Side-chain requirements of a minibinder against a PemK/MazF family toxin

The surface covered by the binder joins a largely hydrophobic helix near the target's C-terminus to neighbouring strands, with charged and polar residues along the rim. The target is a type II toxin-antitoxin system PemK/MazF family toxin from Gryllotalpicola, and the binder is a 65-residue, three-helix minibinder. Nothing here is measured: every structure and every effect on binding is a model's prediction.

Target sequence: MGVLAVGEIVAVDFPFTDGSRLKRRPAMVVASMTRGDAVVSYITSQPQPGSVLLPSRFVSTTGGGLPLDSFIRPEKLYTVGPSAVVRRLGEADRRVVHEVLARLRELFTPR

Starting design: MVGEIKSEEELKALIILVHRQPIYKDKDKSEEEYKKEKELFEEAKEEVKKFGIDPDEFLKWFFKN

Here is the predicted structure of the unmutated complex.
């Protein structure tokens, strides 16, 4: 798996809260880190206040794409290692990426 | 203290800083793994300093809320 880039949509295996098994979910890379780690924003099928719409047509199909319109939760950030990334699904349109980054700027700016 | 974030590189460095912090030993981590995480954390702190940011003050703010 090559270096993950900001804006890539990846399939990630997350542990369930009880730790008994993994669930596979899409997520957007928002920062690549050393040793192949990355910070990703969680993607859900459920719209919520503050979520960013990710239309399925705005994800490239090189890795299969995303079958349904989805929603990015910029505040739900996770560090994932290379073993947790199952595959690359595609790249999100830059307009969506910029909106997510704008939301992250707000979250990381002290008030 | 960080005011307006001026670049994607500055934002990236802050995101990494928050996510490299080894808040405390995790019972699932070896001592060797914990020591390596601290090394990566120090690297992340040095990156934000390049933007004029005090990493300790930023982390205090970020985790206070």
């Amino acid at each position: 798996m090559g270096v993950l880039a900001v804006g890539e949509i990846v399939a990630v295996d997350f542990p369930f809260t009880d730790g008994s098994r993994l669930k596979r979910r899409p997520a957007m890379v928002v920062a690549s880190m050393t040793r192949g780690d990355a910070v990703v924003s969680y993607i859900t099928s459920q719209p919520q206040p503050g979520s960013v719409l990710l239309p399925s047509r705005f994800v490239s199909t090189t890795g299969g794409g995303l079958p349904l319109d989805s929603f990015i939760r910029p505040e739900k950030l996770y560090t994932v290692g290379p073993s947790a990334v199952v595959r690359r699904l595609g790249e999100a349109d830059r307009r969506v990426v910029h909106e997510v980054l704008a939301r992250l700027r707000e979250l990381f700016t002290p008030r | 203290m960080v005011g307006e974030i001026k670049s994607e590189e500055e934002l990236k460095a802050l995101i990494i800083l928050v996510h490299r912090q080894p808040i405390y030993k995790d019972k699932d981590k070896s001592e060797e793994e914990y020591k390596k995480e601290k090394e990566l954390f120090e690297e992340a702190k040095e990156e934000v300093k390049k933007f004029g940011i005090d990493p300790d003050e930023f982390l205090k703010w970020f985790f206070k809320n």

The binder's first helix lies across target Met33, Val39, Leu77, Leu104 and Phe108. Its second helix reaches target Arg35, while its third helix and N-terminal loop meet the target's C-terminal end. Substitutions are always in the binder, and each design is made from and compared with the best design so far, initially the starting sequence.

The first design, p.Gly3Lys, alters a loop glycine that grazes target Thr109. The predicted change in binding is negligible, and the substitution is not kept. Lysine makes the same marginal contact, suggesting that its side chain finds little to engage.

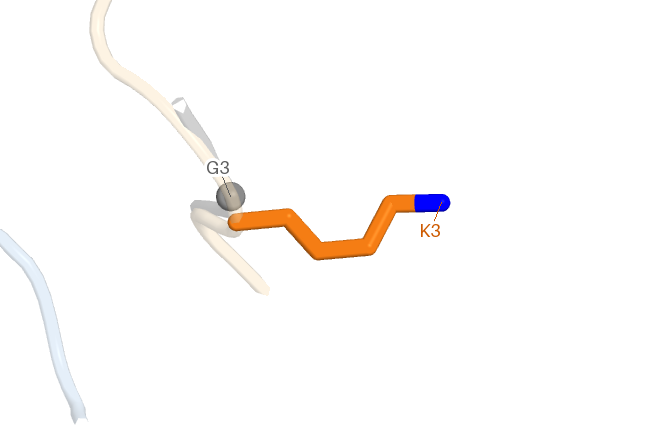
The p.Gly3Lys site, with no target residue close enough to draw; close-ups show old side chains in gray, new ones in orange and target residues in blue. Dashes in these pictures mark polar contacts in a single prediction; a bond that most other predictions lack is treated as absent in the text.

In the first helix, p.Glu8Lys replaces an acid in light contact with target Leu101 and Arg105. With it, the binder is predicted to grip far worse, and no reliable pose emerges. A positive charge beside the target's arginine is a plausible cause.

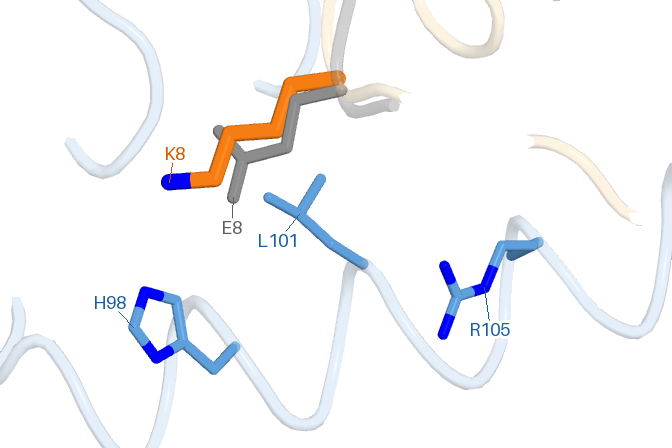
The p.Glu8Lys site with target His98, Leu101 and Arg105.

The substitution p.Glu8Gly removes that side chain from beside target Leu101 and Arg105. Of the two, the best design so far is the better predicted binder, and the variant's placement is uncertain. Glycine introduces no repulsion, so the acid itself may be useful, although glycine can also loosen a helix.

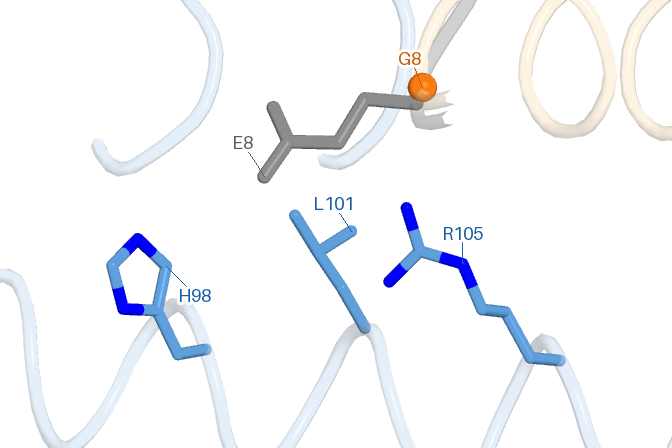
The p.Glu8Gly site with target His98, Leu101 and Arg105.

Further along the helix, p.His19Ser shortens a residue that rests on target Val39 and Leu77. Predicted binding is essentially unchanged, and histidine stays. Serine retains Val39 and hydrogen-bonds to target Thr79. Binder Leu14 and Ile15 gain contacts with target Phe108 and Leu104 respectively, while binder Leu40 leaves target Arg35, so gains and losses may cancel.

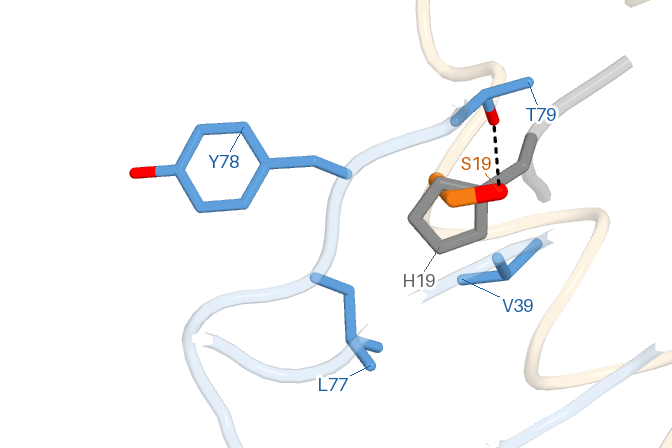
The p.His19Ser site with target Val39, Leu77, Tyr78 and Thr79.

The design p.Ile16Val trims a methyl group from a side chain lying against target Met33. The binder is now expected to hold the target better, and this becomes the best design so far. Valine preserves the contact, and binder Ile15 additionally reaches target Ala31, perhaps because the smaller neighbour lets the helix settle closer.

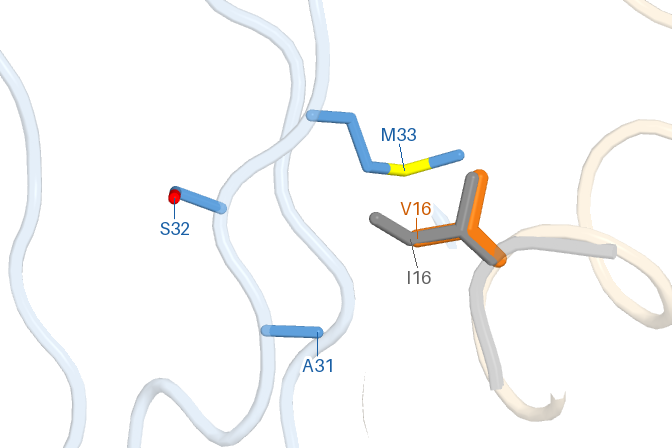
The p.Ile16Val site with target Ala31, Ser32 and Met33.

Next, p.Gly3Val and p.Leu40Gly together alter the glycine near target Thr109 and the second-helix leucine against target Arg35. The best design so far is much the better predicted binder, and the pair yields no dependable pose. Glycine could remove packing and weaken the helix, or valine could strain the loop; their effects cannot be separated.

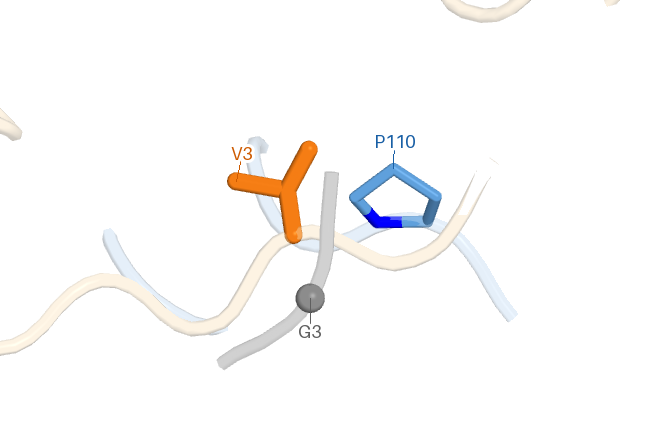
The p.Gly3Val site with target Pro110.

The substitution p.Leu11Trp enlarges a residue nestled against target Leu104, Arg105 and Phe108. The computed effect is a large decrease in binding, with no credible docking arrangement. The indole ring is probably too bulky for a space that leucine already fills.

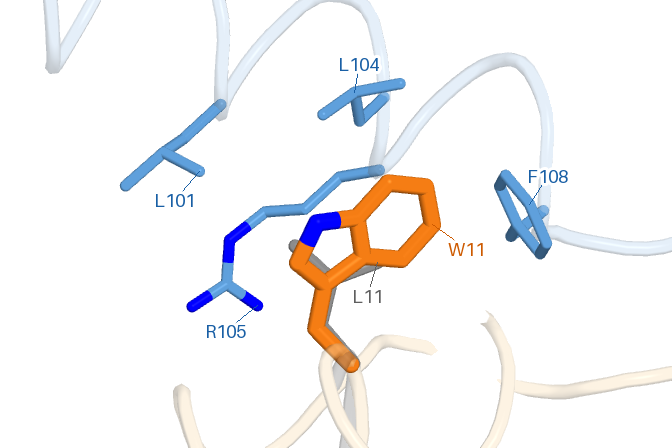
The p.Leu11Trp variant overlaid on the earlier pose, with target Leu101, Leu104, Arg105 and Phe108.

The pair p.Ser7Ala and p.Glu8Val changes residues that brush target Arg105 and, for the glutamate, Leu101. The modelled grip is far worse, and the pose is unresolved. This fits the earlier losses on removing binder Glu8, though serine may also matter as a cap for the first helix.

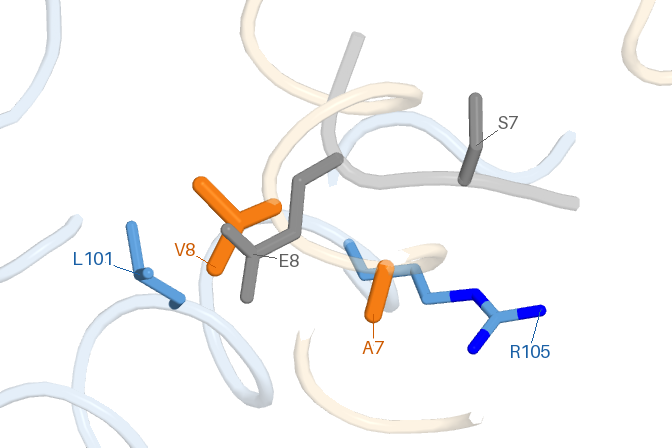
The p.Ser7Ala and p.Glu8Val sites with target Leu101 and Arg105.

Another design combines p.Val16Thr, at the contact with target Met33, and p.Leu40Glu, at the contact with target Arg35. The prediction strongly favors the best design so far, and the variant has no trustworthy pose. Although glutamate could in principle pair with arginine, both substitutions make hydrophobic contacts more polar, and either could be responsible.

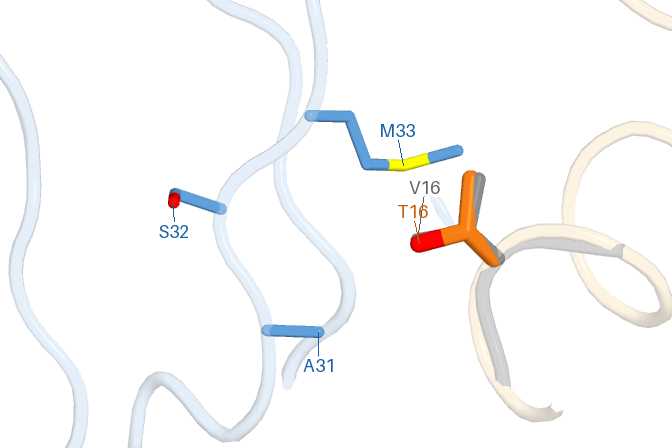
The p.Val16Thr variant overlaid on the earlier pose, with target Ala31, Ser32 and Met33.

The substitutions p.Lys6Tyr and p.Ile15Val alter, respectively, a loop lysine without a steady target contact and an isoleucine touching target Ala31, Val39 and Phe108. Predicted binding falls sharply, and the binder cannot be placed reliably. Shortening the isoleucine may leave a cavity, but this design alone cannot exclude the tyrosine as the cause.

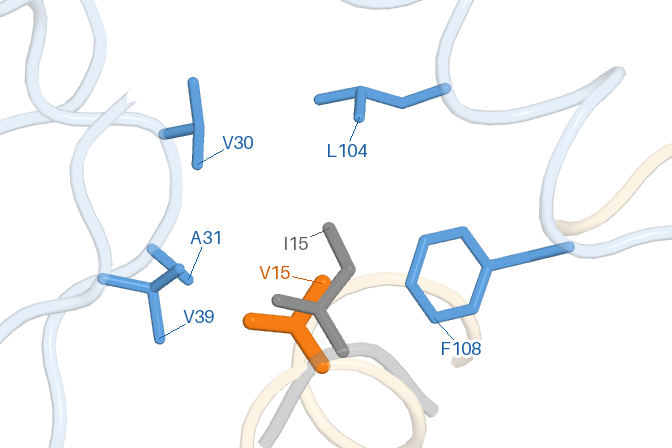
The p.Ile15Val variant overlaid on the earlier pose, with target Val30, Ala31, Val39, Leu104 and Phe108.

Made alone, p.Ile15Val tests the same contacts with target Ala31, Val39 and Phe108. The binder is again predicted to grip far worse, without a settled pose. This substitution therefore suffices for a large loss. Unlike its neighbour at position 16, binder Ile15 seems to need its full length to bridge the target's strands and helix.

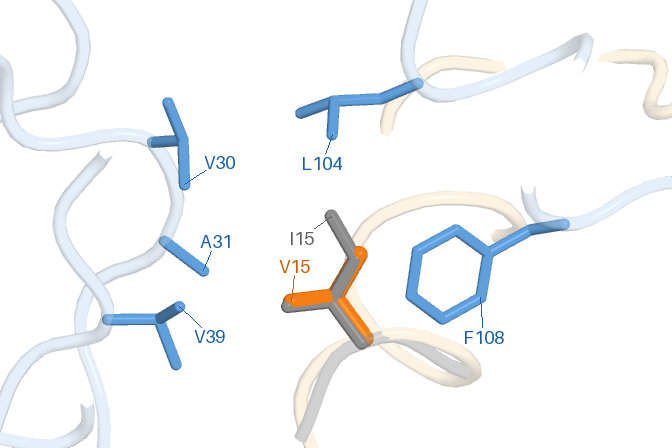
The p.Ile15Val site with target Val30, Ala31, Val39, Leu104 and Phe108.

The pair p.Leu14Val and p.Phe62Asn changes a leucine that skims target Phe108 and a third-helix phenylalanine that presses against it. Of the two designs, the best so far is expected to bind better. Valine now contacts Phe108 properly, but asparagine hardly reaches it and binder Leu11 loses it. Thinner cover over this ring may explain the decline, which cannot be assigned to either substitution.

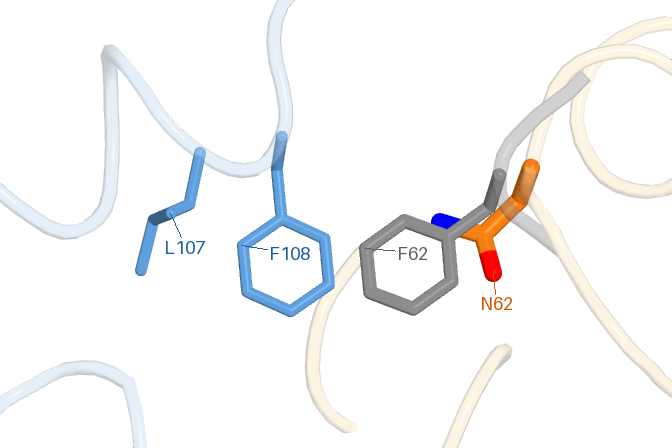
The p.Phe62Asn site with target Leu107 and Phe108.

In the second helix, p.Glu43Asn replaces an acid that only grazes target Thr34. The predicted change is a decrease in binding. Asparagine has no steady target contact. So small a difference in contacts explains little, although the lost negative charge may have complemented nearby target Arg35.

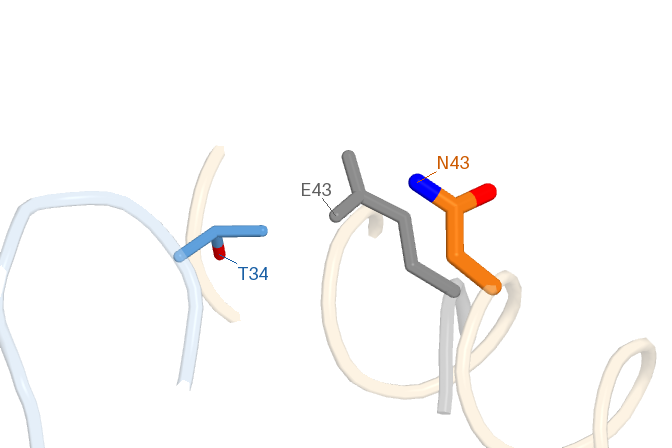
The p.Glu43Asn site with target Thr34.

The next design joins p.Ile5Val, at a contact with target Phe108, to p.Arg20Pro. The arginine lies against target Met33, hydrogen-bonds to Thr34, including its backbone, and forms a salt bridge with Asp37. With these substitutions, the predicted hold is far weaker and no convincing pose remains. Proline cannot reproduce those polar bonds and may distort the helix, making it the likelier cause, though it is not tested alone.

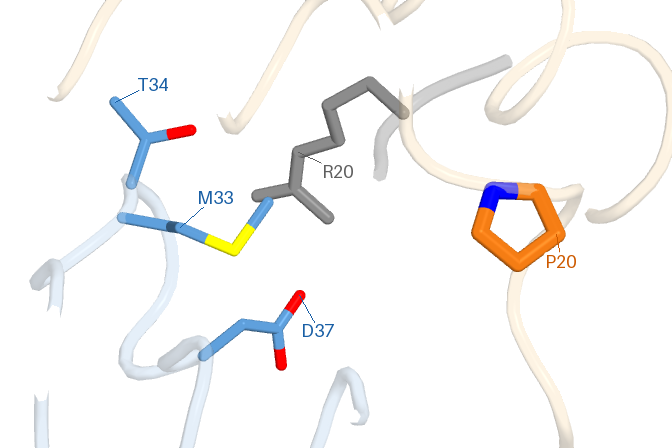
The p.Arg20Pro variant overlaid on the earlier pose, with target Met33, Thr34 and Asp37.

The substitution p.His19Ser returns, now beside binder Val16, again replacing the histidine on target Val39 and Leu77. This time the best design so far is the better predicted binder. Serine touches both residues and target Tyr78, and hydrogen-bonds to Thr79. Binder Lys12 gains a hydrogen bond to the backbone of target Ser32, and binder Leu14 and Ile15 gain packing as before. However, Ile15 leaves target Ala31, and binder Arg20 loses its hydrogen bonds to target Thr34. These losses may outweigh the gains, suggesting that serine's effect depends on its neighbours.

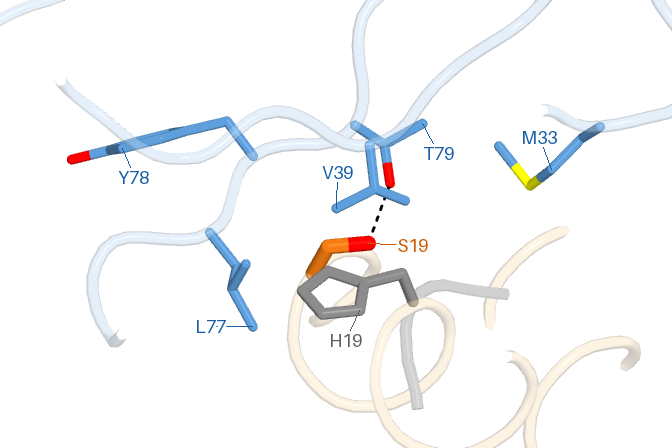
The p.His19Ser site with target Met33, Val39, Leu77, Tyr78 and Thr79.

In the N-terminal loop, p.Lys6Leu replaces the lysine that has no lasting target contact. Predicted binding increases, and this becomes the best design so far. Leucine settles against target Phe108, which binder Ile5 relinquishes, and its backbone hydrogen-bonds to target Arg105. The loop apparently shifts to present both a hydrophobic side chain and a backbone bonding partner.

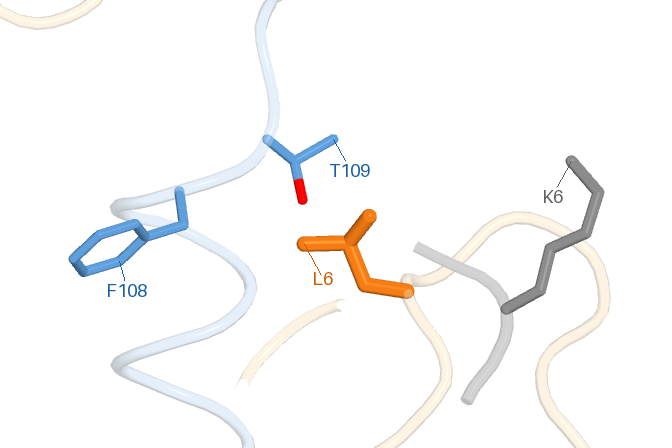
The p.Lys6Leu site with target Phe108 and Thr109.

The design carrying p.His19Met and p.Phe62Lys replaces the phenylalanine on target Phe108 and the histidine on target Val39 and Leu77, whose backbone now also hydrogen-bonds to target Thr79. This binder is predicted to grip better, and both substitutions are kept. Methionine retains Val39 and Leu77 and adds target Tyr78, although the Thr79 bond and the contact of binder Ile15 with target Ala31 disappear. Lysine still lies along Phe108 and hydrogen-bonds to the backbone of target Leu107. Both long, flexible side chains plausibly suit their sites, but neither can be credited alone.

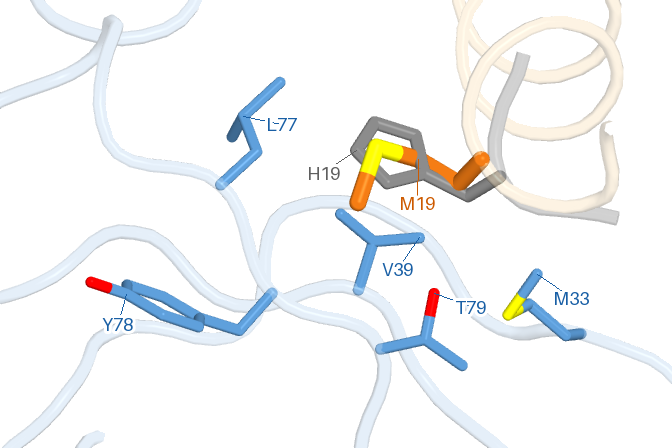
The p.His19Met site with target Met33, Val39, Leu77, Tyr78 and Thr79.

This last design is the best overall, carrying p.Lys6Leu, p.Ile16Val, p.His19Met and p.Phe62Lys. It is predicted to bind far better than the starting design, with a confidently modelled interface.

Final design: MVGEILSEEELKALIVLVMRQPIYKDKDKSEEEYKKEKELFEEAKEEVKKFGIDPDEFLKWKFKN

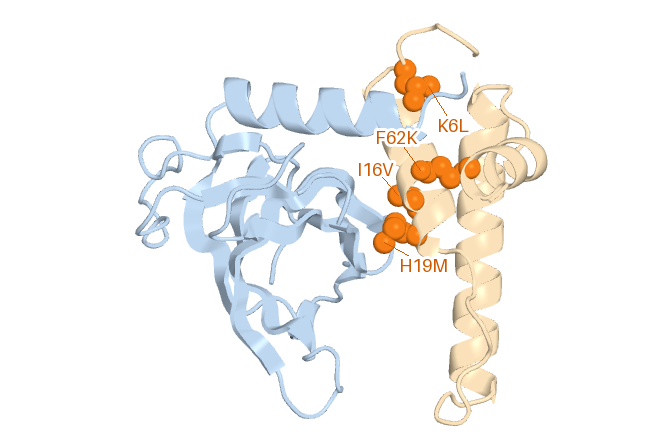
The final complex, with the target pale blue, the binder pale orange and side chains differing from the start as orange spheres.

The predictions favor a close-fitting hydrophobic enclosure of target Phe108, supplied by binder Leu6, Leu11, Ile15, Val18, Phe58 and Trp61, with the long side chain of Lys62 at its edge. Size matters along the first helix: leucine at 11, isoleucine at 15 and the smaller valine at 16, against target Met33. Methionine at binder position 19 covers target Val39, Leu77 and Tyr78, though its support comes only from the pairing with Lys62.

At the rim, the predictions favor complementary charges: binder Arg20 against target Thr34 and Asp37, binder Glu8 near target Arg105, and binder Glu43, which in the final model forms a salt bridge with target Arg35 alongside the packing of binder Leu40. They argue against tryptophan at binder position 11, valine at 15 and removal of either acid. Less certainly, because these substitutions come only in pairs, they disfavor proline at 20, threonine at 16, asparagine at 62 and loss of the leucine at 40.